# Pairing a minibinder with an ACT domain

The target is an ACT domain-containing protein from an unclassified Devosia, possibly just one domain of it. Its site consists of a strand running from Thr42 to Tyr51 and a neighbouring helix bearing Leu29, His30, Thr33, Arg34 and Ser37.

Target sequence: MPADVVVSNNLSEKFTVIEVSGLDRTGLLHSLTREISDLNLTIGSAHIGTYGEKAVDVFYVTDLTGQKIASKPRQRKIHAALLDVFNPKPVEERAKAVNS

Starting binder, 73 residues: NPNYKETLIIFMFYEEDGKKKSALGFERDKNGKYYFEELIFEDGELTLLSKKEVSKEEYEKRLKEAEEYMKNQ

Predicted structure:
């Protein structure tokens, strides 16, 4: 089913909240955290949910200076990059790291 | 019987070298069981170090301590 990403600055005083949902798969969480790291975001916490075949993950993030992501172009880049994680290109190398 | 699992992960950061960070996981599953997880987050890679079942009471106690840590960041 379709993947979705919602970036919001209205749900937390200190964090930009990123909700990601879509079809669950092996290695999905690690692909998401890898991409968040590559986007130069700091993760404070995350709620990871699996409901049948659907994943719903909520990340509480800041930039590297501890501030919310206010830049609209950066929010759009984050949205696009995380949505792309749900494309059908498996991440076998990340799955190996998880299983250690 | 559906797959149901919720995990709260709280990231705690090492400032010393800036490259390795610890995280704590607080998992509940469809059978009402509670688990405590220890993880390392390094260069975008999340690695599970340990996972053990704990009582609901211990889960809630450790979760409260971790949430207080987050508030003091």
């Amino acid at each position: 089913m379709p993947a979705d990403v919602v970036v919001s600055n209205n749900l937390s005083e200190k964090f930009t909240v990123i909700e990601v949902s879509g079809l669950d798969r092996t290695g999905l969480l690690h692909s998401l955290t890898r991409e968040i790291s590559d986007l130069n975001l700091t993760i404070g916490s995350a709620h990871i949910g699996t409901y049948g075949e659907k994943a719903v993950d909520v990340f509480y993030v800041t930039d590297l200076t501890g501030q919310k992501i206010a830049s609209k172009p950066r929010q759009r880049k984050i949205h696009a990059a995380l949505l792309d994680v749900f494309n059908p290109k498996p991440v076998e190398e990340r799955a190996k790291a998880v299983n250690s | 019987n559906p797959n149901y699992k919720e995990t709260l992960i709280i990231f705690m950061f090492y400032e010393e070298d800036g490259k390795k960070k610890s995280a704590l996981g607080f998992e509940r599953d469809k059978n009402g069981k509670y688990y405590f997880e220890e993880l390392i987050f390094e260069d975008g890679e999340l690695t599970l170090l340990s996972k053990k079942e704990v009582s609901k009471e211990e889960y809630e106690k450790r979760l409260k301590e971790a949430e207080e840590y987050m508030k003091n960041q």

The binder's first strand pairs with the target strand through backbone hydrogen bonds, while its Phe41, Glu45 and Leu46 meet the helix. All structures and binding effects here are computed, not measured, and may be mistaken. Each candidate makes replacements in the running best and is compared with it.

## The paired strand and the helix contact

Does Glu6Leu/Ile9Leu/Ile10Val/Leu46His send binding up, down or leave it flat?

Prediction: Far down. Glu6 originally hydrogen-bonds to target Tyr51, Ile9 pairs with target Ala46, and Leu46 bonds to target His30 through backbone. The candidate has no reliable pose, so its contacts cannot identify a culprit.

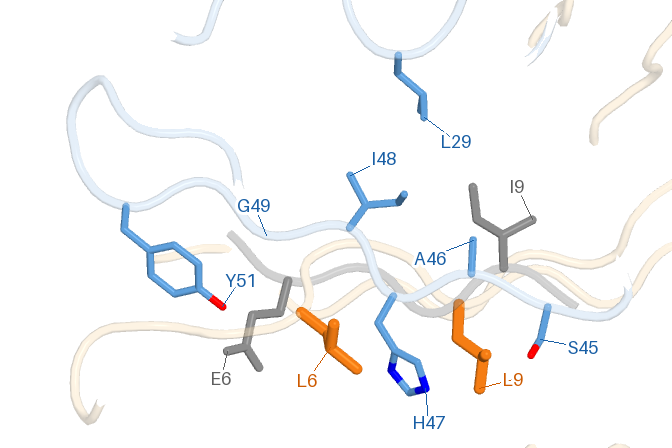
Ile9Leu and Glu6Leu, laid onto the earlier pose near target His47 and Tyr51, with old side chains gray, new ones orange and target residues blue. These views use one predicted model apiece and draw its polar contacts as dashes; the discussion ignores those that don't recur across predictions.

What does Glu6Asn/Leu8Met/Phe13Asn/Leu46Ala do to affinity?

Prediction: Lowers it sharply. Leu8 had rested against target His47 and Phe13 against target Ile43. Again no dependable pose emerges. Removing large hydrophobic side chains at 13 and 46 may contribute.

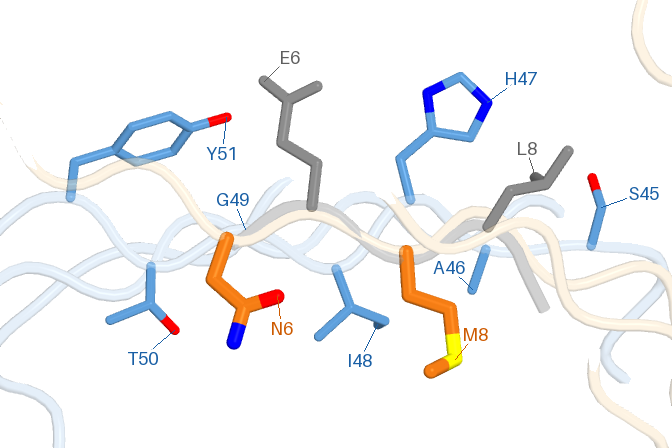
Glu6Asn and Leu8Met near target His47, Ile48 and Tyr51.

What happens if we go with Lys5Gln/Glu6Asp/Phe11Tyr/Leu46Ser?

Prediction: Binding weakens. The binder shifts, and position 11 leaves target Ile43 and Gly44 for Ala46 and Ile48. Ser46 finds no lasting contact, while Phe41's packing on target Thr33 and Glu45's salt bridge to target Arg34 disappear.

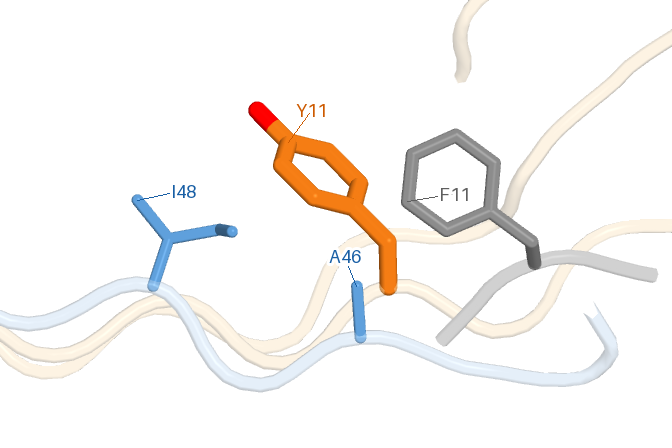
Phe11Tyr by target Ala46 and Ile48, with the old binder laid onto the new pose.

Up, down or flat for Glu6Leu alone?

Prediction: Flat. Leucine gives up the hydrogen bond to target Tyr51 but still lies against its ring, suggesting that the bond is dispensable.

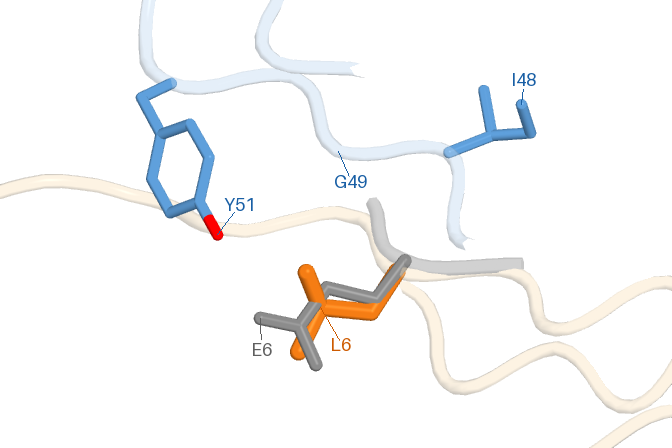
Glu6Leu near target Ile48, Gly49 and Tyr51.

How does Leu46Thr affect affinity?

Prediction: Lowers it. The bond to target His30 goes, the pose shifts, and the contacts with target Thr33 and Arg34 go too. That His30 bond involves backbone, so leucine's hydrophobic bulk probably helps indirectly, seating this region against the helix.

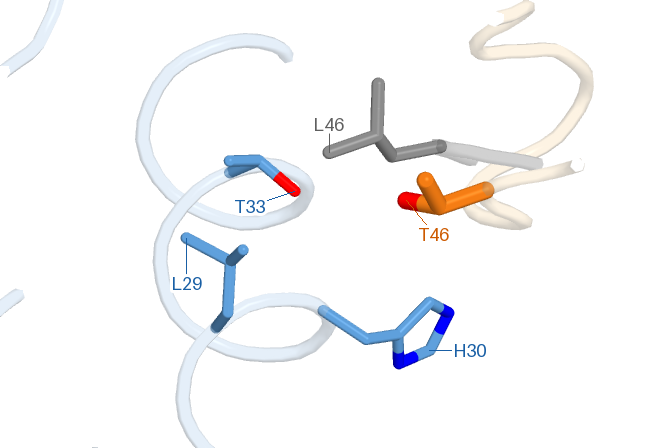
Leu46Thr beside target Leu29, His30 and Thr33.

## The strand's tip and the surrounding loops

What happens to binding with Lys5Ser?

Prediction: It improves. Serine keeps lysine's backbone pairing with target Thr50, and the binder's distant Leu46 now packs against target Leu29. A shorter side chain may let the binder settle differently, though the local contacts do not explain the gain. This becomes the running best.

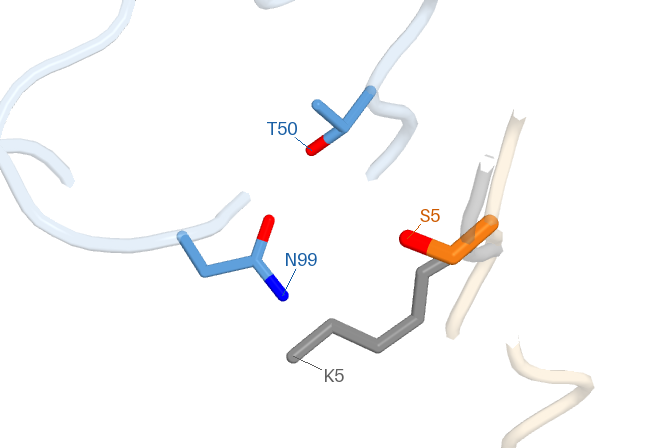
Lys5Ser with target Thr50 and Asn99.

Is binding up, down or flat with Tyr14Phe/Lys30Arg/Leu46Asn/Lys71Tyr?

Prediction: Far down. Polar Asn46 loses leucine's contacts with target Leu29 and His30, Tyr71 loses a backbone bond to target Lys14, and the strand pairing slips. Positions 14 and 30 had only grazed the target. Leu46Asn is a plausible cause, but is not isolated.

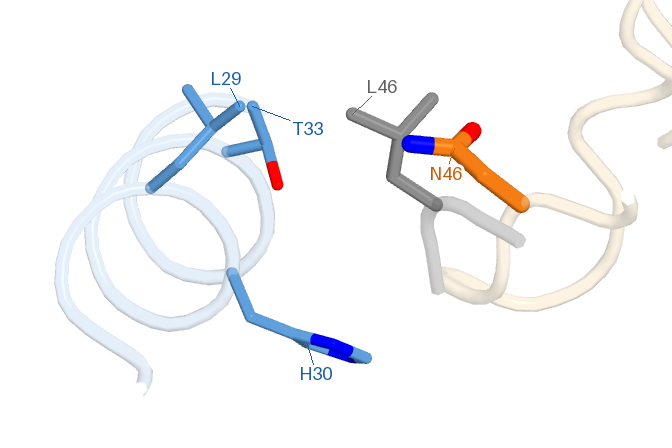
Leu46Asn beside target Leu29, His30 and Thr33.

What does Asn3Asp do to affinity?

Prediction: Leaves it about unchanged. Both residues bond to target Gly52 backbone to backbone, which requires no particular side chain.

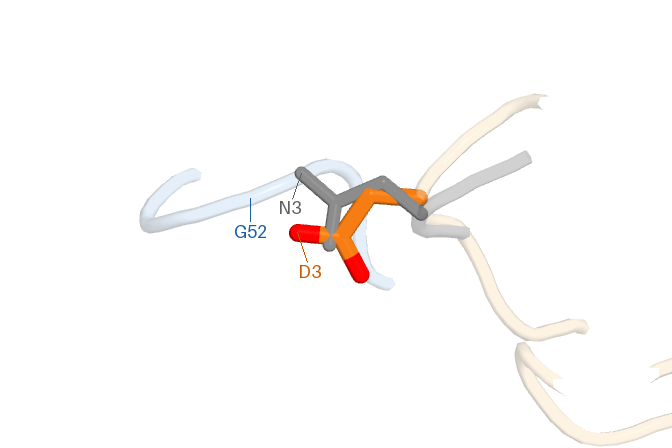
Asn3Asp next to target Gly52.

And if we go with Asp43Asn?

Prediction: Little changes. Aspartate only brushes target Arg34 and Ser37, and asparagine brushes just Ser37, so this charge appears to contribute little.

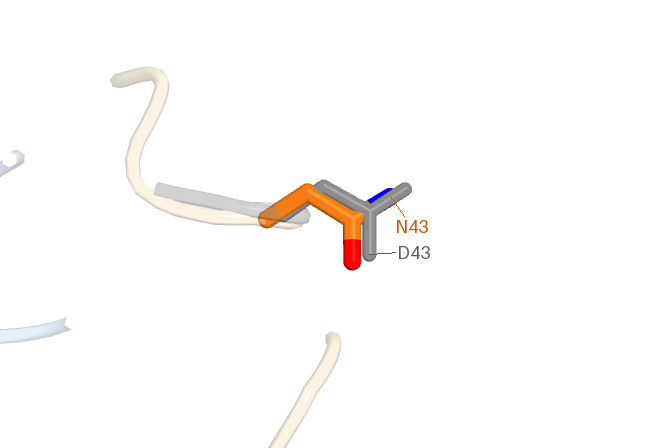
Asp43Asn, with no target residue close enough to draw.

## Along the strand and behind it

Does Glu6Val/Leu8Thr/Ile9Val/Glu45Asp move binding up, down or neither?

Prediction: Neither, although the strand slides. Position 6, hydrogen-bonded to target His47 in the running best, now pairs with target Thr50. Thr8 pairs with target Ile48, and position 9 trades target Ala46 for His47. The shorter Asp45 keeps the salt bridge to target Arg34. Ser5 remains the only replacement carried forward.

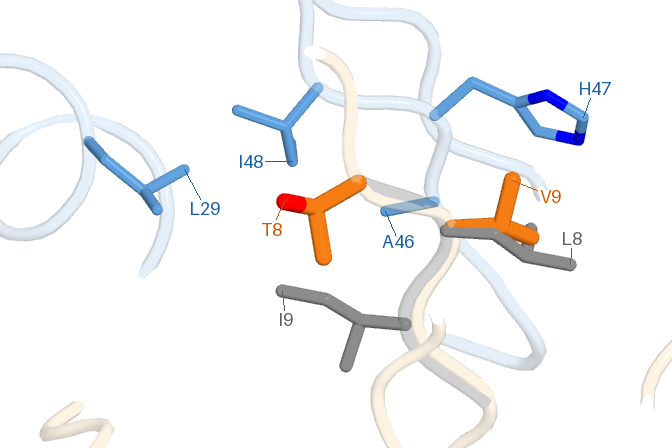
Ile9Val and Leu8Thr near target Ala46, His47 and Ile48.

What does Glu27Gln do to affinity?

Prediction: Leaves it much the same. Neither side chain at this second-strand position makes lasting contact with the target.

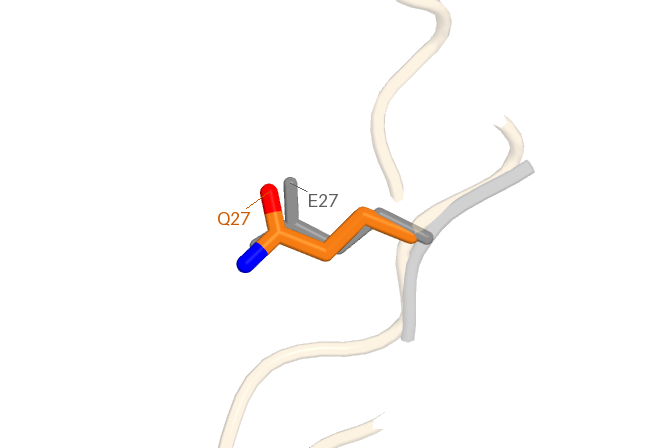
Glu27Gln, with no target residue within drawing range.

What happens to binding with Glu6Tyr?

Prediction: It improves greatly. Position 6 exchanges its hydrogen bond to target His47 for backbone pairing with target Thr50. The register, meaning which residues face each other, moves by one: binder residues 6, 8 and 10 take over from 5, 7 and 9 opposite target Thr50, Ile48 and Ala46.

Tyrosine suits strands and may stabilize this arrangement. However, the Val6 candidate slides similarly without a predicted gain, so register cannot be the whole explanation. Tyr6 joins the running best.

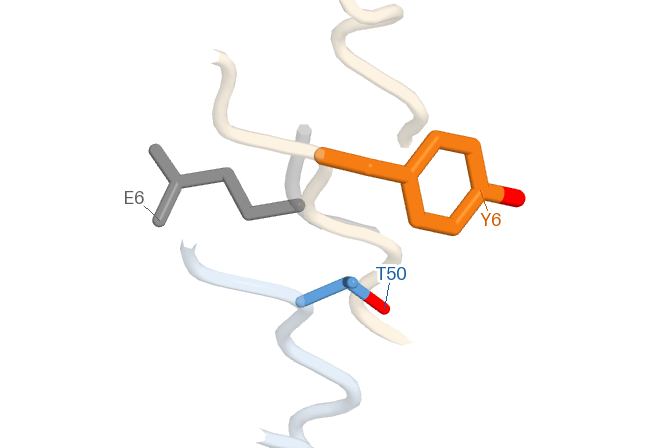
Glu6Tyr by target Thr50, with the old binder laid onto the new pose.

Up, down or flat for Met70Asp?

Prediction: Flat. Methionine, on the binder's helix, packs against target Gly44, whereas aspartate only skims that area. The packing seems expendable.

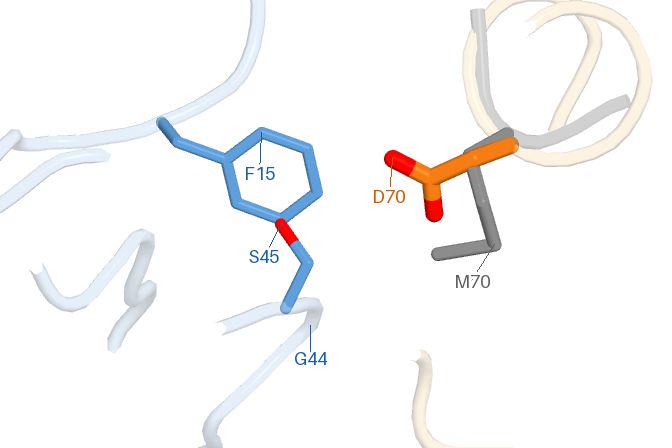
Met70Asp near target Phe15, Gly44 and Ser45.

How does Ile9Val affect affinity?

Prediction: Leaves it roughly unchanged. Both branched side chains rest on target His47, so isoleucine's extra carbon appears unnecessary.

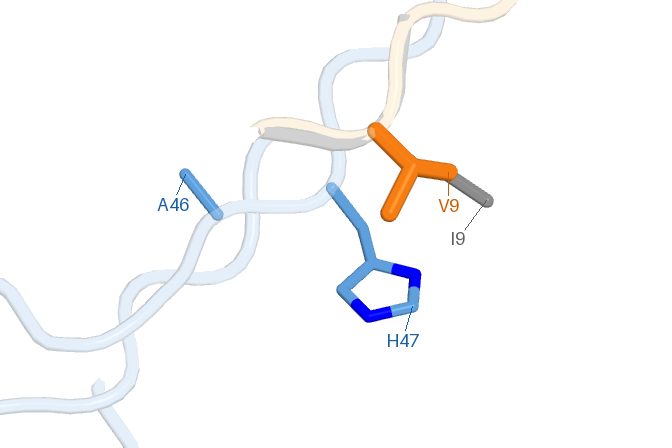
Ile9Val beside target Ala46 and His47.

What happens if we go with Ser5Lys/Tyr6Arg/Ile10Tyr/Asp43Glu?

Prediction: Binding gets weaker. Position 5 still packs on target Tyr51, positions 6 and 10 keep their backbone pairing, and Glu43 stays peripheral. Tyr10 even adds packing on target Ile48. These contacts do not explain the loss, though the candidate does overwrite both earlier beneficial replacements.

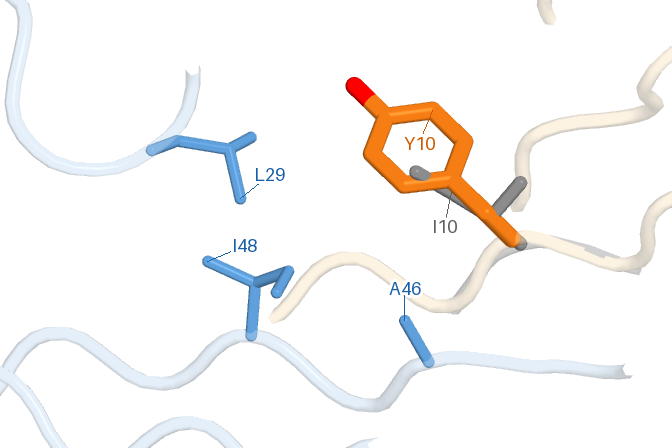
Ile10Tyr near target Leu29, Ala46 and Ile48.

Is binding up, down or flat with Ile9Val/Ile10Leu/Met12Phe/Tyr14Thr?

Prediction: Up. Val9 stays on target His47, Leu10 stays paired with target Ala46, and Phe12 keeps methionine's contacts with target Ile43 and Gly44. Thr14 gives up tyrosine's packing on target Thr42.

At the target helix, Phe41 gains packing on Ser37 and Leu46 regains its bond to His30, while the binder's Gly44 loses its bonds to Thr33 and Arg34. A rigid phenyl ring may cover target Ile43 better, but no single replacement can take the credit. All are carried forward.

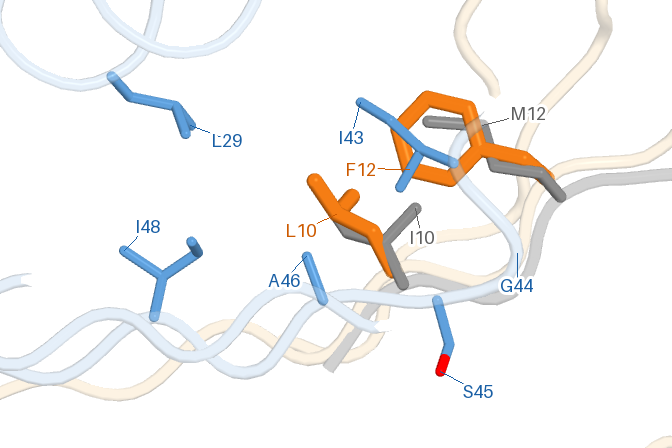
Met12Phe and Ile10Leu near target Ile43, Gly44, Ala46 and Ile48.

## The whole interface

The best design overall carries Lys5Ser/Glu6Tyr/Ile9Val/Ile10Leu/Met12Phe/Tyr14Thr. Its interface is modelled with confidence, and it is predicted to bind far better than the start.

Final sequence: NPNYSYTLVLFFFTEEDGKKKSALGFERDKNGKYYFEELIFEDGELTLLSKKEVSKEEYEKRLKEAEEYMKNQ

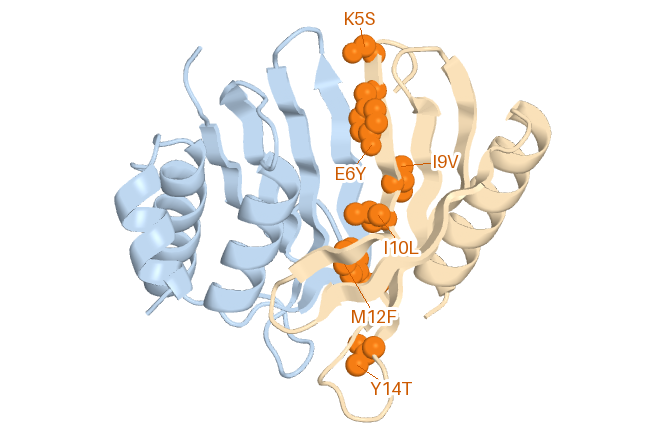
The final complex, with the target pale blue, the binder pale orange and side chains that differ from the start as orange spheres.

The predictions favor a binder strand whose residues 6, 8, 10 and 12 pair with target Thr50, Ile48, Ala46 and Gly44. They favor serine at 5 and tyrosine at 6, followed by hydrophobic side chains: leucine at 8 against target Ile48, valine or isoleucine at 9 against target His47, and, with less direct evidence, leucine at 10 and phenylalanine at 12.

Against the target helix, the favored arrangement has Phe41 covering Thr33 and Ser37, an acidic residue at 45 reaching Arg34, and Leu46 beside Leu29 and His30. Binder positions 3, 27, 43 and 70 tolerate the charge changes tried. The main thing to avoid is a small or polar residue at 46: every candidate that replaces this leucine is predicted to bind worse, although only threonine is tested alone.